# A helical minibinder against a periplasmic heavy metal sensor

The target was a protein from the Bacteroidota/Chlorobiota group, annotated as a periplasmic heavy metal sensor. The sequence used may represent one domain of it.

Target sequence: MKHTIFSLLIIFLISGHLFAQPGMNAQKRKEIKEMQLKYIINKLQLTNKEKNEFVPIYKNFTAEREKFFTEKHKTMRNFKQNSLNMSDQDLLNLADKFVNIDLQLAQLDKQYNEKFKKVLPPIKIILLYQAENEFKRELIKKMHHKQMKKMPPK

The site was largely helical and combined nonpolar patches with many basic side chains. The starting binder had 71 residues and three helices.

Starting binder: DDIEEEAREFIAEFFKRMEKVEKIKKKKLKKGEMTEEEGEELVERALNEYSELLDDNDAIELAIILMNEDQ

Co-folded model of the target and the binder:
């Protein structure tokens, strides 16, 4: 199963080979989000009714979560670029900001967990959270696989 | 651009870390200080740690980089 998702990704890369076109990254981002959604739908074995009710909720969830992750990335980049010029107070404010972003993410997760309860059987809520983590593990495994191809066998 | 650079730094750090993990595994296997199963668990633990560092934005950007690198 896991190779099916990444096999589709590899085939797309070969056929959609536009070599460093900026607009293609935006299109690829959209396609990856669709692949992740399809991965989740498959892993949860959603019925048509469940899919119709779940998908809009999940898309809203990930869109809101993306805003907080974007803020977290911007905050980390600001630290990496400006740390030598930051006062102790700047650093304390930054620490508060990191903790507050994580709190907001947890609050968002709690809100949407309640919404998922209204449209999914309980087991499929657990499977949702597992499928999200598994998708990320598949990406990390793909990176490791590419690395092992570069290493001589022993 | 800034996001792509950060993802490439993550990949570079990941490769460096996993190379160290594989070298440690190889050394201990050769010395008989580790079984093959323990070696596989060491690698899997490291991979899990990295997967936990990825949020949704990280995962998407990483996937884009992997798609571009296969060109």
């Amino acid at each position: 199963m896991k190779h099916t998702i990444f096999s589709l990704l590899i085939i797309f890369l070969i056929s959609g080979h536009l070599f460093a076109q900026p607009g293609m990254n935006a299109q690829k981002r959209k396609e990856i989000k669709e692949m992740q959604l399809k991965y989740i739908i498959n892993k949860l074995q959603l019925t048509n009714k469940e899919k119709n009710e779940f998908v809009p909720i999940y898309k809203n969830f990930t869109a809101e979560r993306e805003k907080f992750f974007t803020e977290k990335h911007k905050t980390m980049r600001n630290f990496k670029q400006n740390s030598l010029n930051m006062s102790d107070q700047d650093l304390l404010n930054l620490a508060d900001k990191f903790v507050n972003i994580d709190l907001q993410l947890a609050q968002l997760d709690k809100q949407y967990n309640e919404k998922f309860k209204k449209v999914l059987p309980p087991i499929k809520i657990i499977l949702l959270y597992q499928a999200e983590n598994e998708f990320k593990r598949e990406l990390i495994k793909k990176m490791h696989h590419k690395q092992m191809k570069k290493m001589p066998p022993k | 651009d800034d996001i792509e650079e950060e993802a490439r730094e993550f990949i570079a750090e990941f490769f460096k870390r996993m190379e160290k993990v594989e070298k440690i595994k190889k050394k201990k296997l050769k010395k008989g200080e580790m079984t093959e199963e323990e070696g596989e668990e060491l690698v899997e633990r490291a991979l899990n740690e990295y997967s936990e560092l990825l949020d949704d934005n990280d995962a998407i950007e990483l996937a884009i980089i992997l798609m571009n690198e296969d060109q």

Binder helices 1 and 2 lay against the target's Ile140, Met143 and His144, with the start of helix 1 reaching Arg77. The loop before helix 3 faced target Phe69 and His73, and helix 3 ran past target Lys28, Arg29 and Ile32.

All structures and binding outcomes described here came from computational prediction, not from experiment. At each step, a script mutated the best design so far, the incumbent, and the variant was compared with it. Mutations always refer to the binder.

## The loop and the flanking helices

Step 1, I3E/K26D/L54E, ranked far lower than the starting design. Binder Leu54, in the loop, had packed against target Lys136 and Ile140 and made a backbone hydrogen bond to Lys136. Glutamate there only grazed the target, and the pose shifted. In helix 1, Glu3 made no steady contact and Asp26 gave up contact with target Lys154. Placing a charge beside Ile140 may have been costly, but the three mutations were not separated.

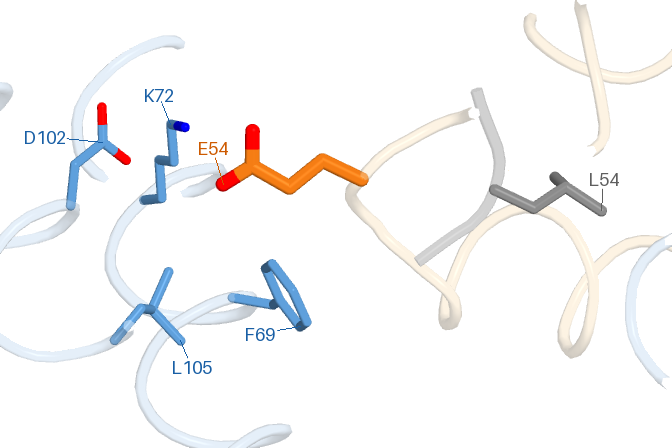
L54E near target Phe69, Lys72, Asp102 and Leu105, with the old binder laid onto the new pose (old side chain gray, new one orange, target residues blue). These views use one predicted model apiece and draw its polar contacts as dashes; the discussion ignores those that don't recur across predictions.

Step 2, A59F, was predicted to be neutral. The alanine in helix 3 had scarcely reached target Lys136 and Leu139, whereas phenylalanine packed against both and against Ile32 and Phe135. The contacts did not explain why this extra packing brought no gain, and the starting design remained the incumbent.

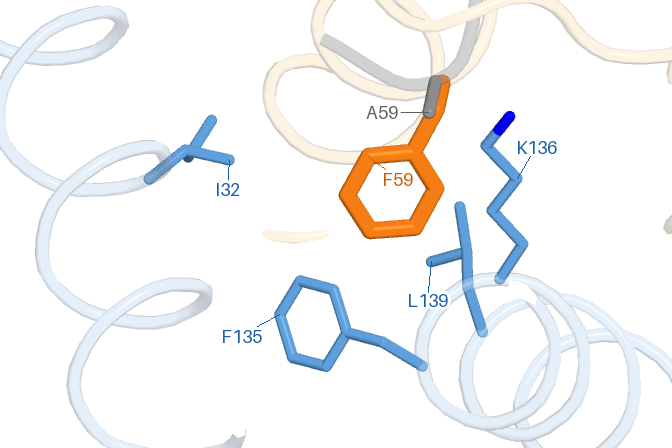
A59F with target Ile32, Phe135, Lys136 and Leu139.

In step 3, F15Y/D70N ranked higher and became the incumbent. Tyr15 in helix 1 kept the phenylalanine's packing and backbone hydrogen bond with target Gln147. At the end of helix 3, Asn70 replaced a salt bridge to target Lys146 with a hydrogen bond, while binder Glu69 took over the salt bridge. The lysine thus kept an acidic partner, although this exchange offered no clear reason for the gain.

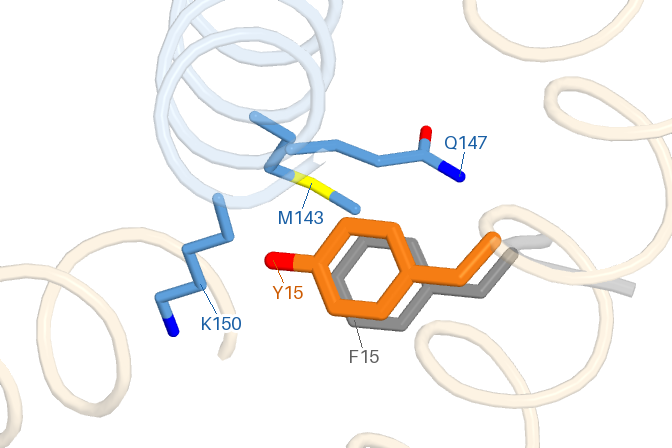
F15Y with target Met143, Gln147 and Lys150.

## Helix 3 and the surface around target Ile32

N48D/Y50E/A63L, in step 4, was predicted to be beneficial and was carried forward. Binder Ala63 had touched only target Ile32, but leucine also reached Phe135 and Leu139, and its neighbor Leu62 gained contact with Leu139. In helix 2, Asp48 remained marginal to target Arg137, and Glu50 packed on Ile140 as the tyrosine had. Binder Asn70 moved from target Lys146 to Ile14. Better filling of a nonpolar patch by Leu63 was a plausible cause, though it was not tested alone.

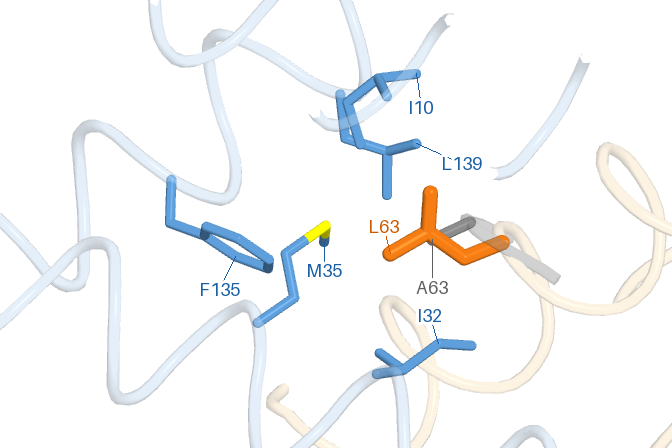
A63L with target Ile10, Ile32, Met35, Phe135 and Leu139.

Step 5 introduced N57S/I64W/Q71M, which ranked lower. Binder Asn57, at the start of helix 3, had hydrogen-bonded to target Thr70 and the backbone of Glu66. The shorter serine kept only the packing on Phe69. Trp64 exchanged target Arg29 for Ile32, and the terminal Met71 made no steady contact where glutamine had made little. The missing hydrogen bonds or the bulky indole could have been responsible.

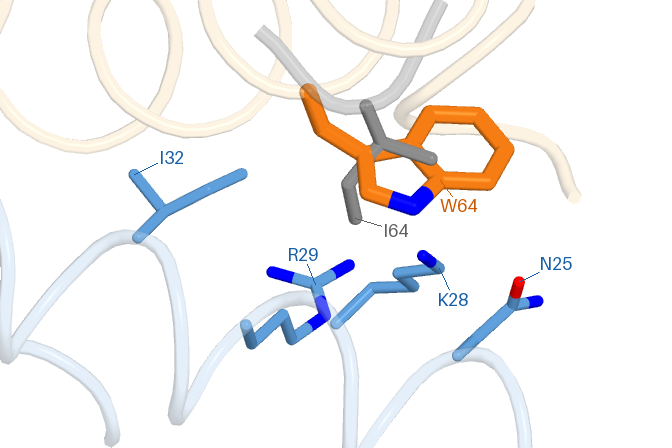
I64W with target Asn25, Lys28, Arg29 and Ile32.

The single mutation of step 6, D58L, ranked higher and gave a new incumbent. Asp58 in helix 3 had hydrogen-bonded to target His73, which leucine hardly touched. Instead, binder Ile3 and Glu6 came to pack on His73, and Glu9 formed a salt bridge with target Lys80. The benefit appeared to be indirect. An aspartate may have been unfavorable so near other binder acids, but the contacts did not settle the cause.

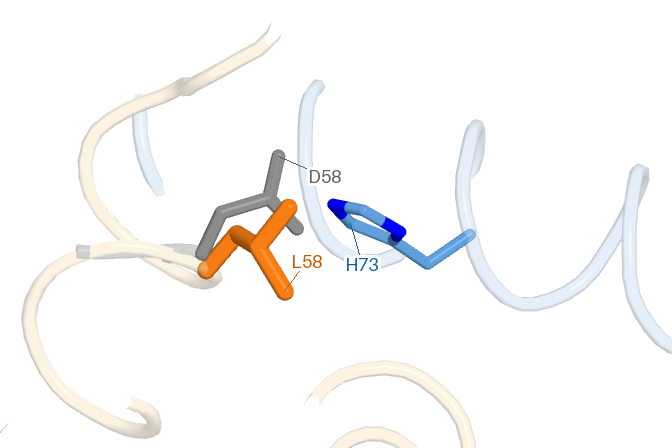
D58L with target His73.

Step 7, L58M/I60V/I64M, left the ranking essentially unchanged and was not kept. Within helix 3, Met58 packed on target His73, and Met64 added Asn25 and Ile32 to the isoleucine's contacts with Lys28 and Arg29. The smaller Val60 held target Arg29 and Ile32 but lost Lys33. These positions seemed to tolerate an exchange of aliphatic side chains, although gains and losses may have canceled.

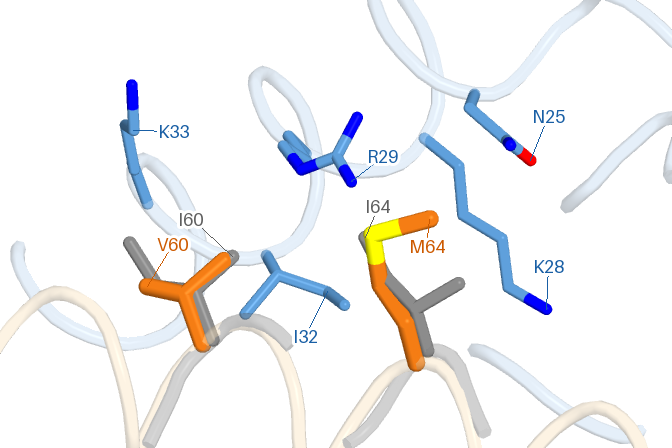
I64M and I60V with target Asn25, Lys28, Arg29, Ile32 and Lys33.

## The region around target Phe69 and His73

In step 8, D55Y/N57T was predicted to be strongly deleterious. Tyr55 in the loop still packed on target Phe69 and His73, but lacked the aspartate's hydrogen bond to His73. Thr57 hydrogen-bonded to target Glu66 while losing Thr70 and Phe69. Farther along helix 3, binder Met67 lost target Lys28 and Ile32. The original short polar pair may have helped to seat the whole helix.

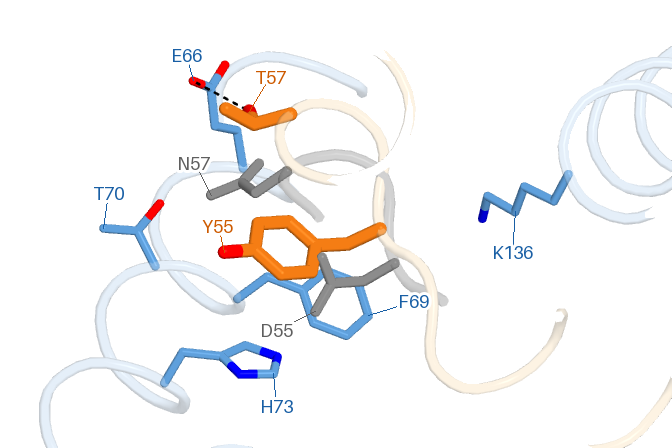
D55Y and N57T with target Glu66, Phe69, Thr70, His73 and Lys136.

I3S, tried in step 9, was predicted to be neutral and was set aside. Binder Ile3 had packed on target His73. Serine made no steady contact, and binder Glu6 also stopped packing on the histidine. Neither contact therefore seemed essential to the advantage gained in step 6.

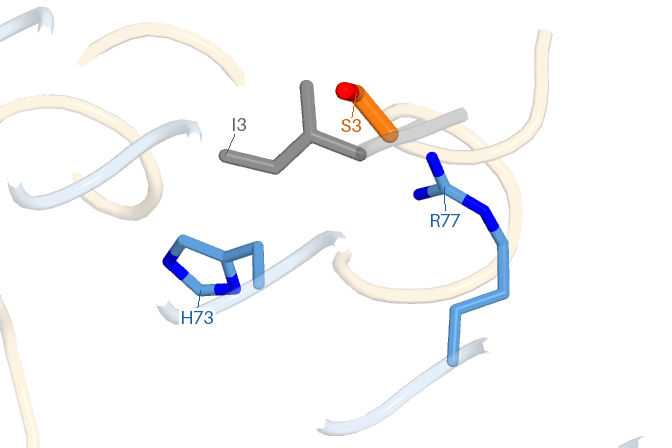
I3S with target His73 and Arg77.

## The face bearing target Ile140 and His144

Step 10 altered helix 1 with F10W/F14M/Y15W, and the variant ranked lower. Binder Phe14 had spanned target Ile140, Met143 and His144, but methionine reached only Ile140. Trp10 also kept Ile140 while losing Met143, and Trp15 stayed on target Gln147 without the backbone hydrogen bond. The original rings apparently fitted this surface better as a group.

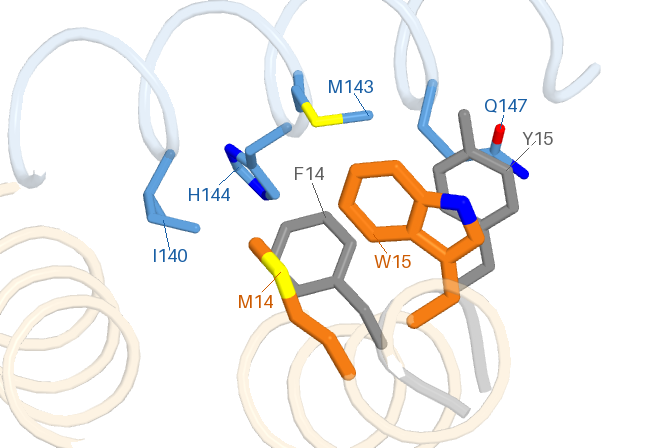
F14M and Y15W with target Ile140, Met143, His144 and Gln147.

With L47E/D55A/N70D, step 11 ranked far below the incumbent. The complex could not be placed with confidence, so only the former contacts offered guidance. Binder Leu47 in helix 2 had packed on target Ile140 and His144, Asp55 had hydrogen-bonded to His73, and Asn70 had engaged Ile14. A charge in place of the leucine and an alanine unable to make the aspartate's hydrogen bond were both plausible liabilities.

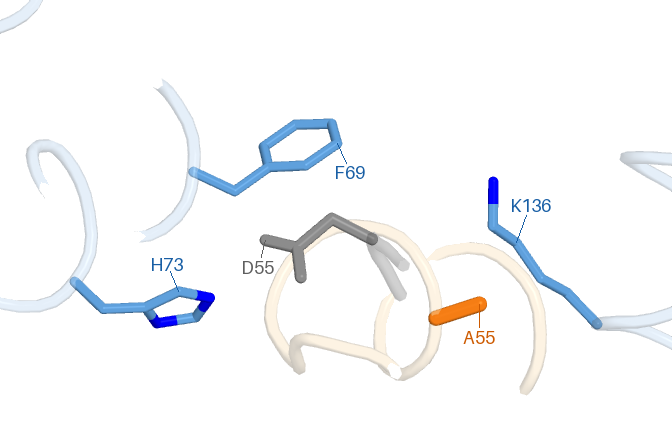
D55A with target Phe69, His73 and Lys136, the variant laid onto the earlier design's pose.

## Side chains along all three helices

Step 12, E50A/M67A, ranked level with the incumbent and did not replace it. Ala50 still packed on target Ile140, suggesting that a long side chain was unnecessary there. Ala67 gave up the methionine's packing on target Leu13, Lys28 and Ile32, leaving only glancing contacts. Meanwhile, binder Asp1 took over the salt bridge to target Arg77 from Asp2. The methionine appeared dispensable, at least in this combination.

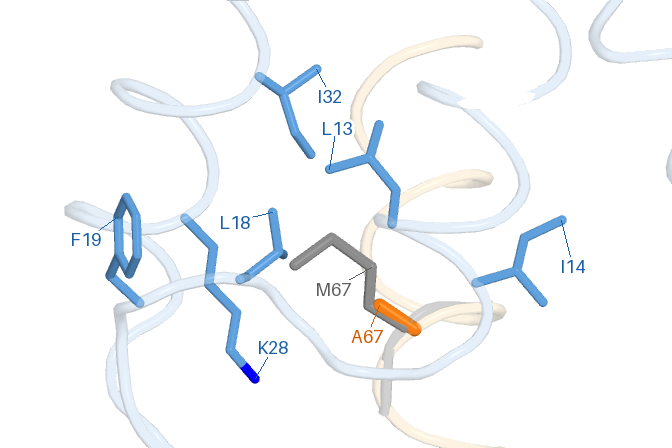
M67A with target Leu13, Ile14, Leu18, Phe19, Lys28 and Ile32.

The prediction for step 13, E6D/E19F/N70D, was likewise neutral, and the incumbent stood. In helix 1, Asp6 kept the glutamate's hydrogen bond to target His73 and added a salt bridge to Arg77. Phe19 packed on target Met151, where glutamate had only brushed Gln147. Asp70 traded target Ile14 for a salt bridge to Lys146. Such peripheral contacts may have been too exposed to solvent to contribute much.

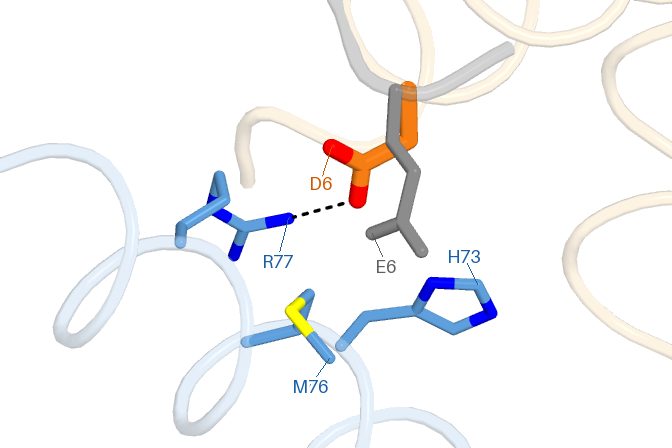
E6D with target His73, Met76 and Arg77.

In step 14, F14Y alone was predicted to be deleterious. The tyrosine hydrogen-bonded to the backbone of target His144 and stayed on Met143, but lost the phenylalanine's packing on Ile140 and His144. Binder Met18 also lost His144. Accommodating the hydroxyl probably displaced the ring, and the new hydrogen bond did not appear to repay the lost packing.

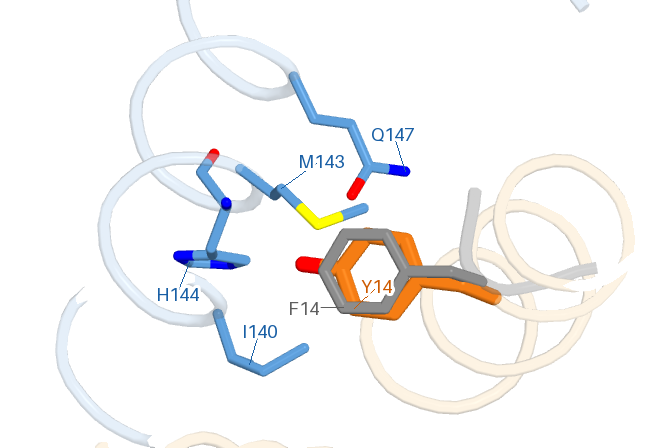
F14Y with target Ile140, Met143, His144 and Gln147.

Step 15 tested N70D by itself; it ranked about the same and was not adopted. Aspartate kept the packing on target Ile14 but exchanged the hydrogen bond to its backbone for a salt bridge to Lys146. This equivalence pointed to L47E, D55A or both as the cause of the loss in step 11. It also suggested, indirectly, that F15Y had supplied the gain in step 3.

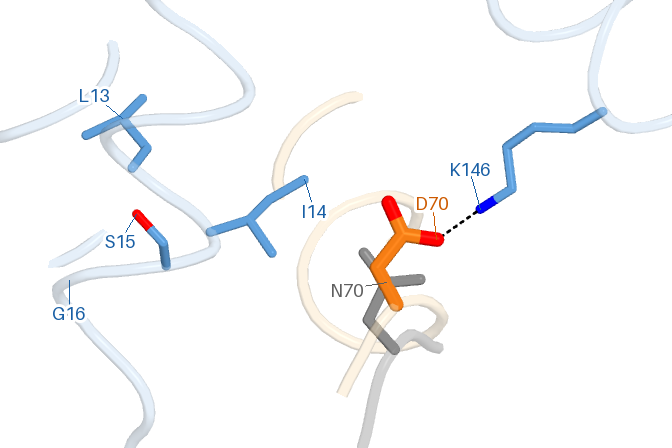
N70D with target Leu13, Ile14, Ser15, Gly16 and Lys146.

L58A/M67F, in step 16, ranked much lower. Ala58, like the leucine, scarcely met target His73. Phe67 packed on target Ile10 and Leu13 but left Lys28 and Ile32, and binder Asn70 lost Ile14. Because alanine at position 67 had lost that packing without penalty, a poorly fitting ring was a likelier explanation than the missing contacts. Shortening Leu58 could also have contributed.

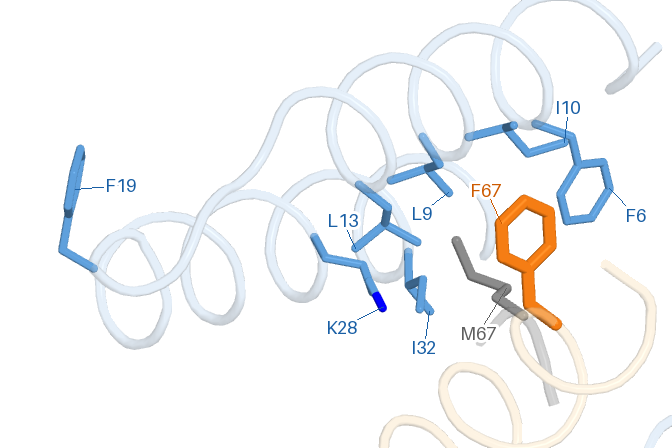
M67F with target Phe6, Leu9, Ile10, Leu13, Phe19, Lys28 and Ile32.

Step 17, I3A, made no appreciable difference to the ranking, so Ile3 stayed. Alanine still packed on target His73, while binder Asp2 gained contacts with His73 and Lys74, and Glu5 paired with Arg77. Together with I3S, this suggested that the start of helix 1 had several comparable ways to meet the target.

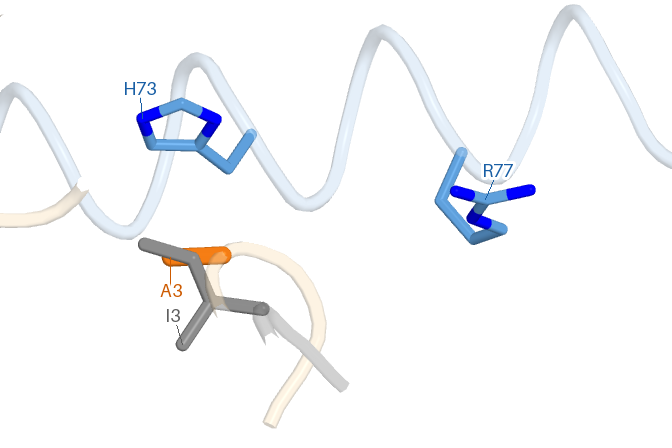
I3A with target His73 and Arg77.

Step 18, D2K/F14L/D55Q, was predicted to be highly deleterious. Lys2 replaced the salt bridge to target Arg77 with a meeting of like charges. Leu14 held target Ile140 and Met143 but, like methionine and tyrosine before it, did not pack on His144. Gln55 kept the hydrogen bond to target His73, yet binder Asn57 lost Glu66. Any of the three could have contributed, but the His73 hydrogen bond was not enough to preserve the ranking.

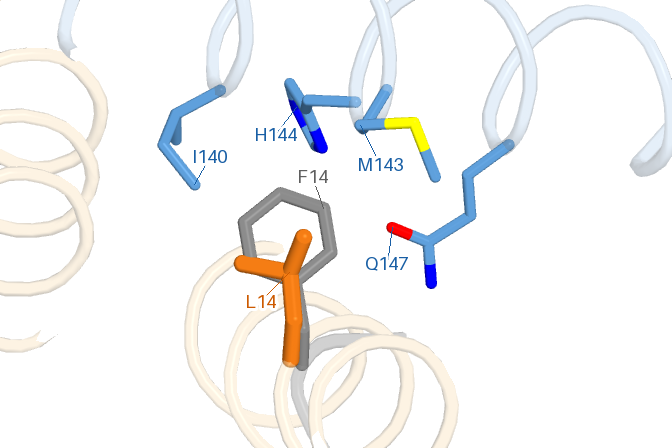
F14L with target Ile140, Met143, His144 and Gln147.

## The interface as a whole

The best design was the incumbent from step 6, carrying F15Y/N48D/Y50E/D58L/A63L/D70N. It ranked far higher than the starting design, and its interface was predicted with confidence.

Final binder: DDIEEEAREFIAEFYKRMEKVEKIKKKKLKKGEMTEEEGEELVERALDEESELLDDNLAIELLIILMNENQ

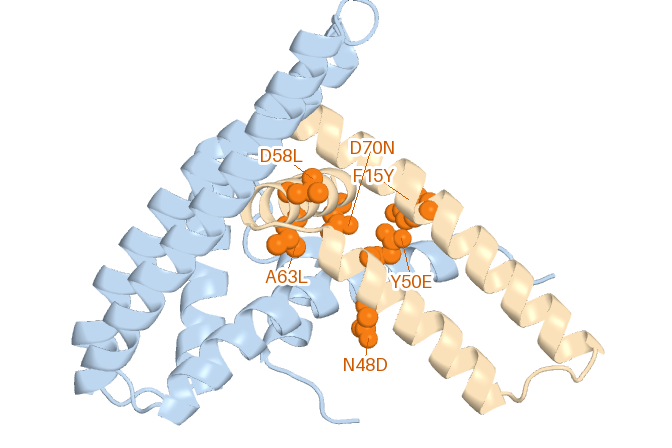
The final complex, with the target pale blue, the binder pale orange and side chains that differ from the start as orange spheres.

The predictions favored nonpolar cover for two target patches. Around Ile140, Met143 and His144, this came from binder Phe10, Phe14, Leu47 and Leu54, with Tyr15 beside target Gln147. The evidence was clearest for Phe14, where even an added hydroxyl was unfavorable. Around target Ile32, Phe135 and Leu139, the preferred design placed binder Leu63, with aliphatic neighbors at positions 60 and 64.

Near target Phe69, Thr70 and His73, the predictions favored keeping the short polar binder residues Asp55 and Asn57, with leucine in place of aspartate at position 58. Binder acids such as Asp56 and Glu61 complemented the basic rim, although extra peripheral salt bridges brought no predicted gain. Binder positions 3, 50 and 70 were tolerant.

The changes to avoid, judged mostly from combined mutations, were acids at positions 47 and 54, large aromatic rings at 64 and 67, and replacements of Phe14, Asp55 or Asn57.